The starting design is a helical minibinder of 64 residues that has no reliably predicted position on its target, a cyclic diguanosine monophosphate-binding protein from Gammaproteobacteria. Binding has not been measured, and every structure and outcome described here is a computed prediction.

The target sequence is: MSEHRHFTRIEFDADTRISQGEDVWSVELIDISLNGVLFKQPENWLINPGKALFVNIHLSDQNIIKMECQLVHTTEEEVGCQCKHIDLDSITLLKRLVELNVGSEEMLERELSALIQ

The starting binder sequence is: SVRKRFENLKEEVVAEGASAEEIMDRFLQAYRDFIEENNPSPETRRRARSLLIFIFEEALREAQ

Predicted structure:
Amino acid sequence: MSEHRHFTRIEFDADTRISQGEDVWSVELIDISLNGVLFKQPENWLINPGKALFVNIHLSDQNIIKMECQLVHTTEEEVGCQCKHIDLDSITLLKRLVELNVGSEEMLERELSALIQ
Amino acid sequence: SVRKRFENLKEEVVAEGASAEEIMDRFLQAYRDFIEENNPSPETRRRARSLLIFIFEEALREAQ
Repeated sequence: MSEHRHFTRIEFDADTRISQGEDVWSVELIDISLNGVLFKQPENWLINPGKALFVNIHLSDQNIIKMECQLVHTTEEEVGCQCKHIDLDSITLLKRLVELNVGSEEMLERELSALIQ
Repeated sequence: SVRKRFENLKEEVVAEGASAEEIMDRFLQAYRDFIEENNPSPETRRRARSLLIFIFEEALREAQ
């Protein structure tokens, strides 16, 4: 088996920030969908589970997904939040992100070519 | 980071005034280079493709 490489966790671009009040955590995003976000539990994770969490996900310099979420579950490794409110710009970005994740590596060139048309 | 890799490429191709086809070729090459250098997981590859496409669109828009 030639694929004995360590699974490298992505920094799905380190600019995912969770805030509650004045507290802010930079987190490793695991998954995002129209319903919410899953991220790795950061150090010093002390939150009020009954209050909203605000999620800012920087896809690029110009594209930031912003969500208001409610905590759903926490394990020692992961935190799951349900999206309660998302603005129009953010839902447009998220819908496009979801659409693009359906594609495969074989289709990447086709997808980019379509964007040129 | 993978996002920064594609953001830097965007700035380069915009500054150069590259054609849409050249931008596509360079983004495809950057993706292949990222895969070869890091041998990332399937989930990481999927996320990289998604980021690439968003930043590619920005590059097309900004290079006009």

Each variant is made by editing the best design so far and is then compared with it.

## Variant 1: position 58

The first edit changes glutamate 58 to aspartate in the binder's third helix. Without a dependable starting pose, the glutamate has no assignable contacts. Compared with the starting design, the edit produces far tighter predicted binding. Asp58 hydrogen bonds to the target's Ser60 and Asn63 and to the backbone of its Asp61 and Gln62, and also rests against Gln62. The shorter side chain probably positions its carboxylate well enough to outweigh repulsion from Asp61. The edit is carried forward.

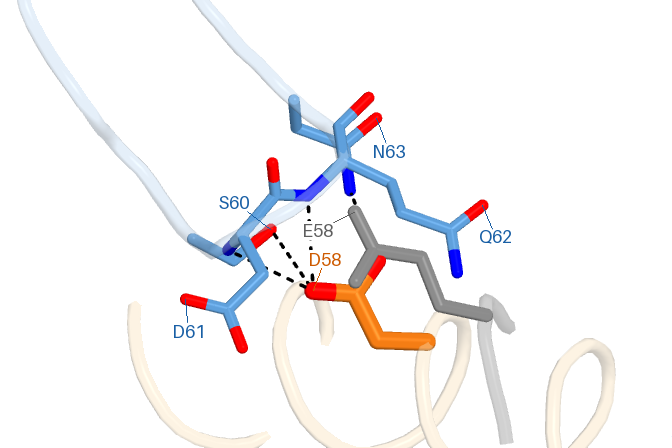
Glutamate 58 (gray) to aspartate (orange), with target residues Ser60, Asp61, Gln62 and Asn63 in blue. Throughout, dashed lines are the polar contacts of just the one model drawn; the text counts only contacts that most of the models share.

## Variant 2: position 28

Leucine 28 to tryptophan alters a second-helix residue lying against the target's Leu108, Glu109 and Leu112. After this edit, the binder is predicted to bind far more loosely. Trp28 keeps those neighbours, but contacts rearrange elsewhere, and the binder's Arg47 and Arg49 lose their respective salt bridges to target Glu11 and Glu105. The bulky ring may fit only by disturbing the wider interface.

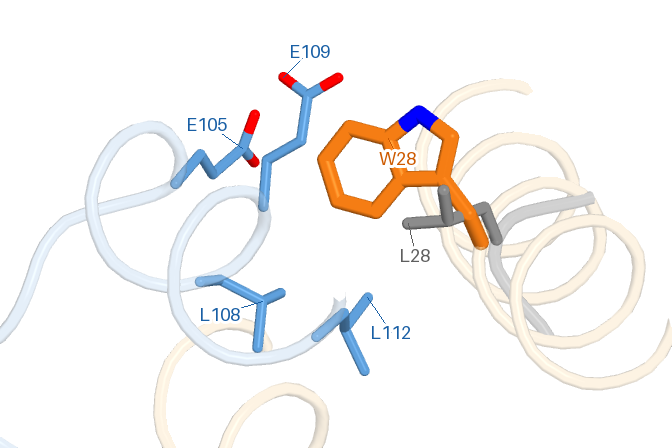
Leucine 28 to tryptophan, beside target Glu105, Leu108, Glu109 and Leu112.

## Variant 3: position 24

Methionine 24 to lysine replaces a second-helix side chain that touches target Leu112, Ser113 and Ile116. With this edit present, the binder's hold is expected to loosen. Lys24 retains these contacts and adds a hydrogen bond to Ser113, which may not repay the cost of placing a charge beside hydrophobic residues.

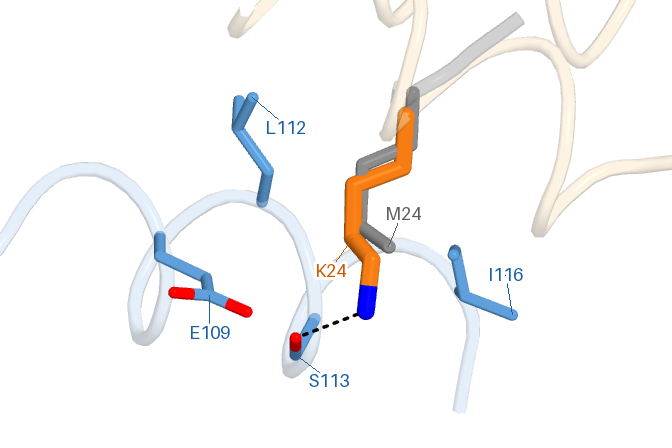
Methionine 24 to lysine, with target Glu109, Leu112, Ser113 and Ile116.

## Variant 4: positions 43 and 58

This variant pairs glutamate 43 to asparagine with aspartate 58 to leucine, both in the third helix. Glu43 lies near the similarly charged target Glu11, while Asp58 bonds to the target segment from Ser60 to Asn63. If both edits are made, the binder is predicted to bind worse. Asn43 hydrogen bonds to Glu11, but Leu58 only grazes its site, and binder Lys10 loses its salt bridge to target Asp61. Leucine's inability to replace the aspartate's hydrogen bonds is a plausible cause, although the edits are not separated.

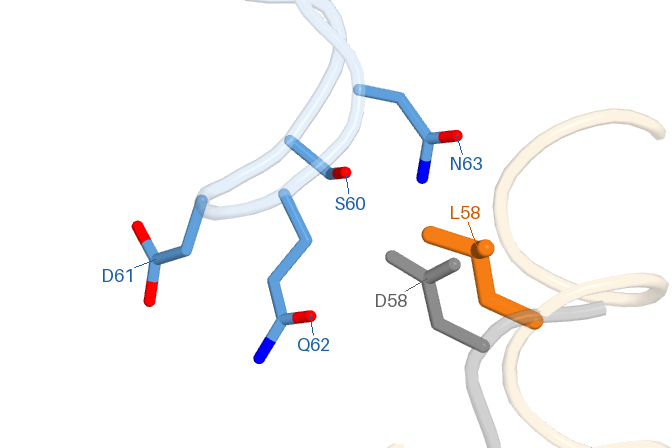
Aspartate 58 to leucine, facing target Ser60 through Asn63.

## Variant 5: position 28

Leucine 28 to lysine puts a charge where the binder meets target Leu108, Glu109 and Leu112. The edit yields a binder modelled to grip about as firmly as the best design so far. Lys28 gives up contact with Leu108 and forms a salt bridge with Glu109, so the loss and gain may roughly cancel. Leu28 stays.

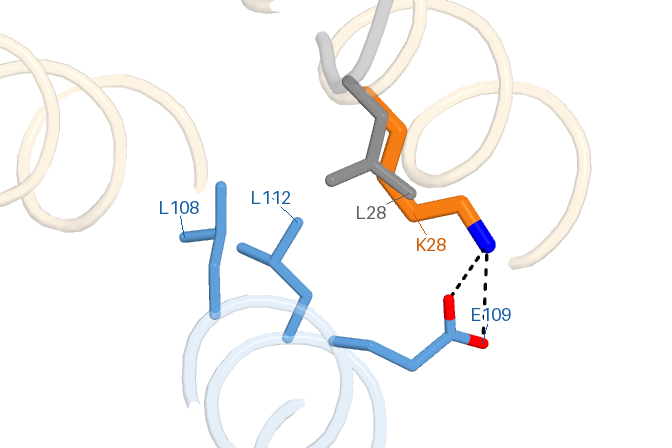
Leucine 28 to lysine, near target Leu108, Glu109 and Leu112.

## Variant 6: position 10

Lysine 10 to tyrosine changes a first-helix residue that forms a salt bridge with target Asp61. Compared with the best design so far, this produces looser predicted binding. Tyr10 makes only glancing contact with the target's Asp61 and Gln62, which suggests that a neutral ring is a poor substitute for a positive charge beside this loop.

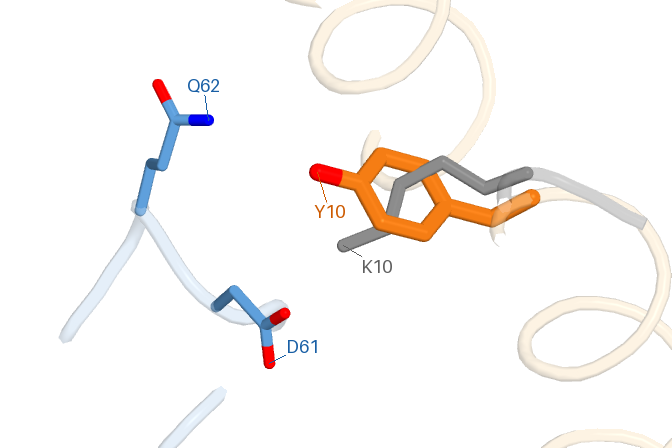
Lysine 10 to tyrosine, with target Asp61 and Gln62.

## Variant 7: positions 24 and 53

Methionine 24 to lysine is now combined with isoleucine 53 to valine. Met24 touches target Leu112, Ser113 and Ile116, and Ile53, in the third helix, touches target Leu100 and Leu108. After both edits, the binder is predicted to bind tighter. Lys24 again hydrogen bonds to Ser113. Val53 keeps only Leu100, while the binder's Leu52 now reaches Leu108. Since the lysine alone is unfavourable, the gain probably depends on the valine, whose smaller size may let the helix settle against the target. Both edits are carried forward.

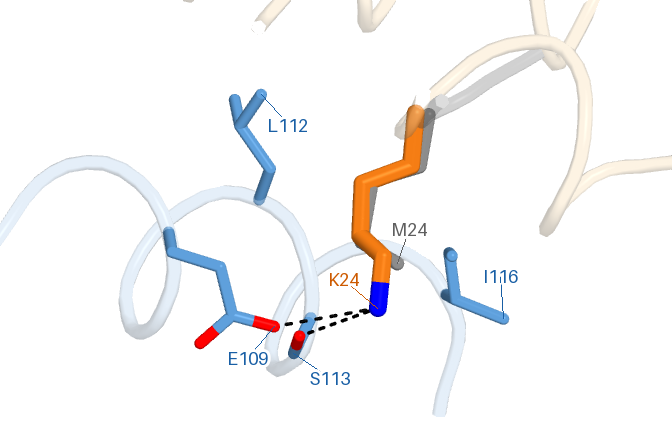
Methionine 24 to lysine in the paired variant, beside target Glu109, Leu112, Ser113 and Ile116.

## Variant 8: position 55

Isoleucine 55 to serine affects a third-helix residue that just brushes target Ser60. With the serine present, the binder's hold is expected to loosen. Ser55 is equally peripheral, but binder Asp58 loses its bond to the backbone of target Asp61. Binder Arg3 also trades backbone hydrogen bonds at target Asp13 and Leu59 for salt bridges with Asp15 and Asp61. The effect may be indirect, as serine offers less hydrophobic bulk and supports helices poorly.

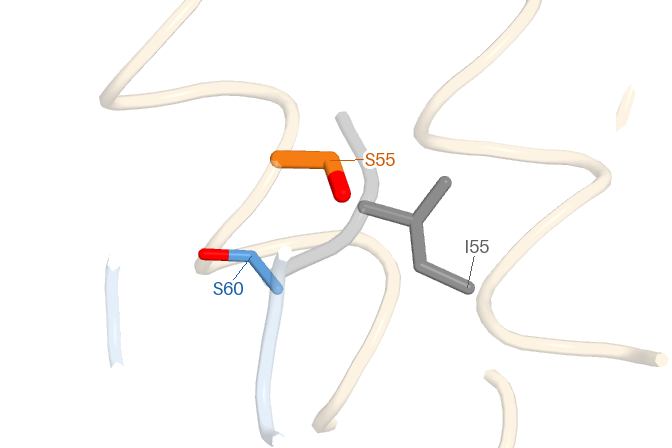
Isoleucine 55 to serine, near target Ser60.

## Variant 9: positions 56 and 58

Phenylalanine 56 to arginine accompanies aspartate 58 to asparagine. Phe56 lies against target Leu112, Leu115 and Ile116, while Asp58 bonds to target Ser60 and the adjoining loop backbone. If these edits are made, the binder is predicted to bind far worse. No reliable pose remains from which to read contacts. A charge on the hydrophobic patch, the loss of the carboxylate, or both could be responsible.

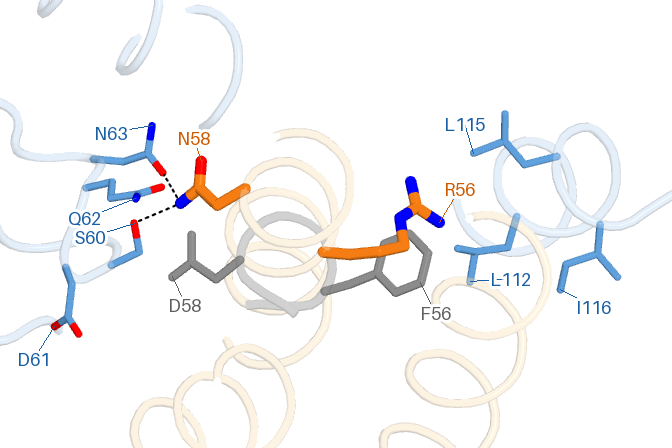
Phenylalanine 56 to arginine and aspartate 58 to asparagine, with target Ser60 through Asn63, Leu112, Leu115 and Ile116.

## Variant 10: positions 49 and 58

Here arginine 49 to glutamate joins aspartate 58 to leucine. Arg49, in the third helix, lies along target Ser104, Glu105 and Leu108, pairing with Glu105 and bonding to the Gly103 backbone. Asp58 holds the target loop beside Ser60. The edits yield a binder modelled to grip far less firmly. Its placement becomes uncertain, perhaps because Glu49 would repel Glu105 while Leu58 removes hydrogen bonds, but neither contribution is isolated.

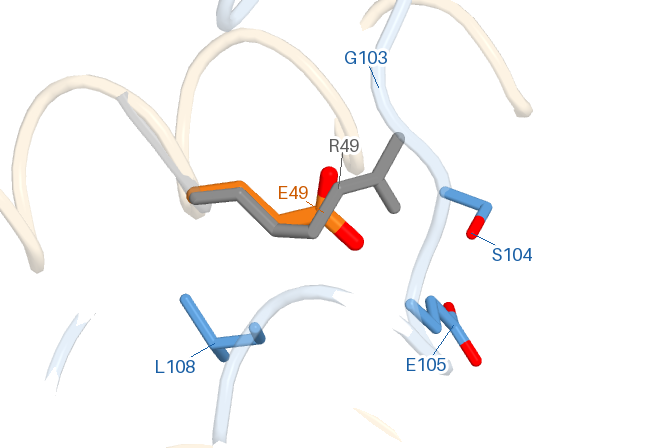
Arginine 49 to glutamate, overlaid on the earlier design's pose, with target Gly103, Ser104, Glu105 and Leu108.

## Variant 11: positions 46 and 49

The edits are arginine 46 to methionine and arginine 49 to lysine. Arg46 touches target Asn101, and Arg49, a helical turn away, engages target Gly103 through Glu105 and Leu108. Compared with the best design so far, the pair produces looser predicted binding. Met46 still touches Asn101. Lys49 gains contact with target Leu100 but lacks the Glu105 salt bridge, and binder Leu52 leaves Leu108. With other contacts forming nearby, no single change clearly explains the result.

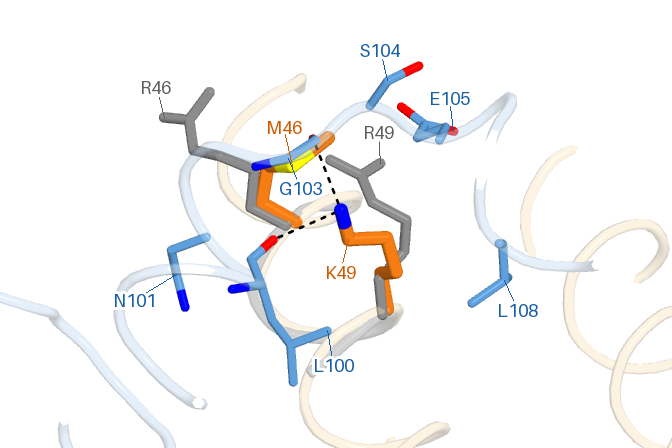
Arginine 46 to methionine and arginine 49 to lysine, near target Leu100, Asn101, Glu105 and Leu108.

## Variant 12: position 54

Phenylalanine 54 to lysine replaces a third-helix ring nestled among target Leu59, Asn63, Arg96, Leu97 and Leu100. After this edit, the binder is predicted to bind far more loosely. Lys54 finds no lasting partner, the binder shifts, and its Arg3 loses its hydrogen bonds to the target backbone. The ring probably anchors the binder in a largely hydrophobic pocket that is unsuited to a charged amine.

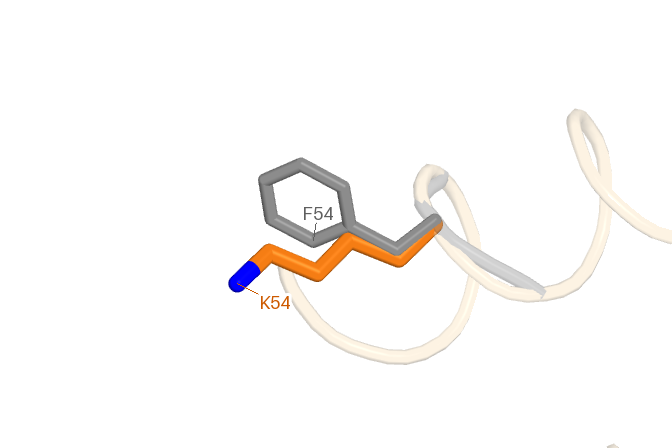
Phenylalanine 54 to lysine, with the old binder overlaid on the new pose and no target residue near enough to draw.

## Variant 13: position 49

Arginine 49 to leucine changes the residue that bonds to target Gly103 and Glu105 and touches Ser104 and Leu108. With the leucine present, the binder's hold is expected to stay about the same. Leu49 loses the polar interactions and sits against target Leu100 and Leu108. Hydrophobic contact apparently compensates, so the salt bridge seems dispensable. Arg49 is retained.

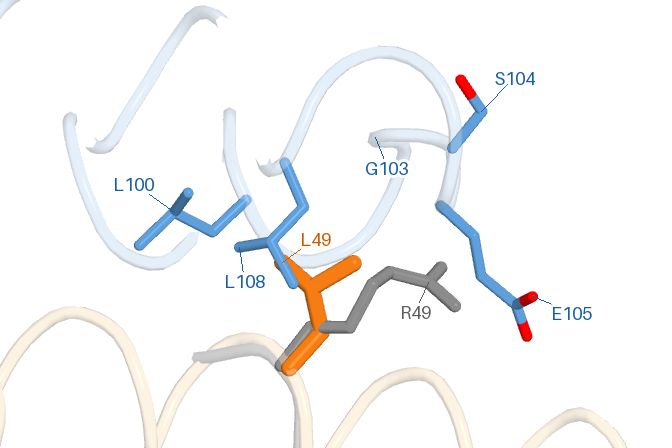
Arginine 49 to leucine, with target Leu100, Gly103, Ser104, Glu105 and Leu108.

## Variant 14: position 29

Glutamine 29 to serine alters a second-helix residue with no persistent contact with the target. If this edit is made, the binder is predicted to bind about equally well. Ser29 likewise stays out of the interface, which probably explains the tolerance. The edit is not kept.

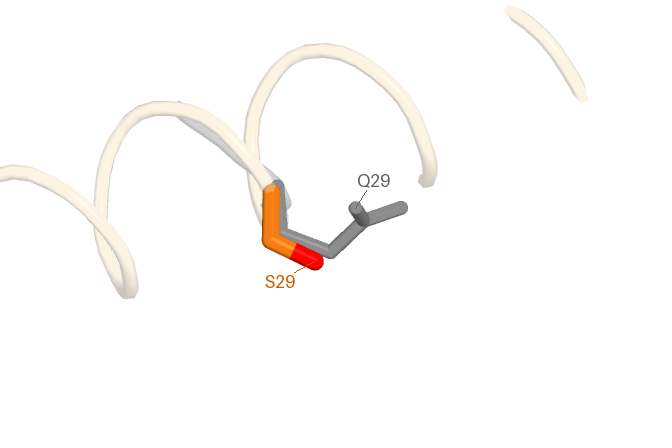
Glutamine 29 to serine, with no target residue close enough to show.

## Variant 15: position 45

Arginine 45 to lysine exchanges a third-helix partner of target Glu105. The edit yields a binder modelled to grip about as firmly as before. Lys45 preserves the arginine's salt bridge, suggesting that either positive side chain serves. Arg45 stays.

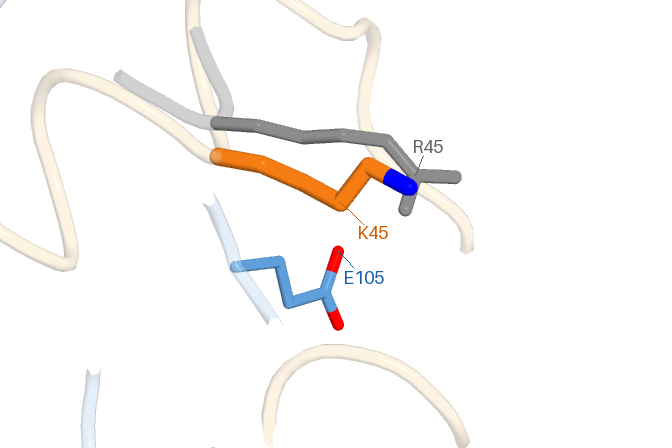
Arginine 45 to lysine, beside target Glu105.

## Variant 16: position 51

Leucine 51 to isoleucine reshapes a third-helix side chain resting on target Phe12. Compared with the best design so far, it produces tighter predicted binding. Ile51 touches the same residue, so the contacts do not explain the gain, although branching nearer the backbone may fit the ring better. The edit is carried forward.

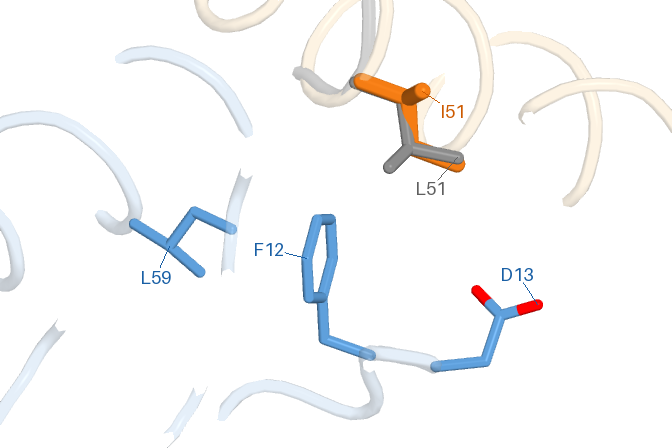
Leucine 51 to isoleucine, with target Phe12, Asp13 and Leu59.

## Variant 17: positions 50 and 58

Serine 50 to alanine is paired with aspartate 58 to glutamate. Ser50 touches target Phe12 and Leu100, and Asp58 bonds along target Ser60 through Asn63. After these edits, the binder is predicted to bind far more loosely. Ala50 loses Phe12. Glu58 still bonds to Ser60 and Asn63 but not to the backbone between them, and binder Lys10 loses its salt bridge to target Asp61. Taken with the first variant, this implicates glutamate's extra length, though the alanine may contribute.

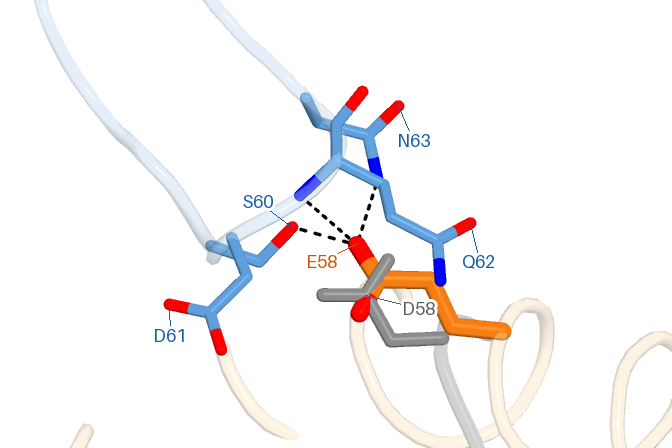
Aspartate 58 to glutamate, facing target Ser60, Asp61, Gln62 and Asn63.

## The resulting design and the target's preferences

The best design overall is variant 16, which carries Lys24, Ile51, Val53 and Asp58. It has a confidently modelled interface and is predicted to bind far better than the starting design.

Its sequence is: SVRKRFENLKEEVVAEGASAEEIKDRFLQAYRDFIEENNPSPETRRRARSILVFIFEDALREAQ

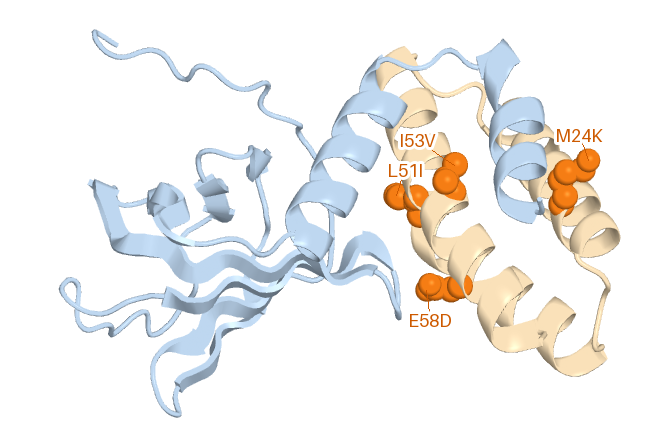
The final complex, with the target in pale blue, the binder in pale orange and the side chains that differ from the start as orange spheres.

The predictions favour an interface carried mainly by the binder's third helix. Position 58 is best served by aspartate, whose short side chain bonds to the target's loop backbone, with binder Lys10 supplying a positive partner for target Asp61. Binder Phe54 fills the pocket around target Leu59, Leu97 and Leu100, while binder Phe56 and Leu28 cover the hydrophobic face running from target Leu108 to Ile116. Compact branched residues suit the positions nearby, namely isoleucine at 51 and valine at 53, the latter tested only alongside Lys24.

Other binder positions are more tolerant, accepting lysine at 28 or 45, serine at 29 and leucine at 49. The predictions disfavour tryptophan at 28, lysine at 54, tyrosine at 10, serine at 55, and lysine at 24 without Val53. Every variant that replaces Asp58 also fares worse, though each includes another edit. Overall, they favour hydrophobic side chains sized to the target's leucine-rich surface, with a short carboxylate securing the adjacent loop.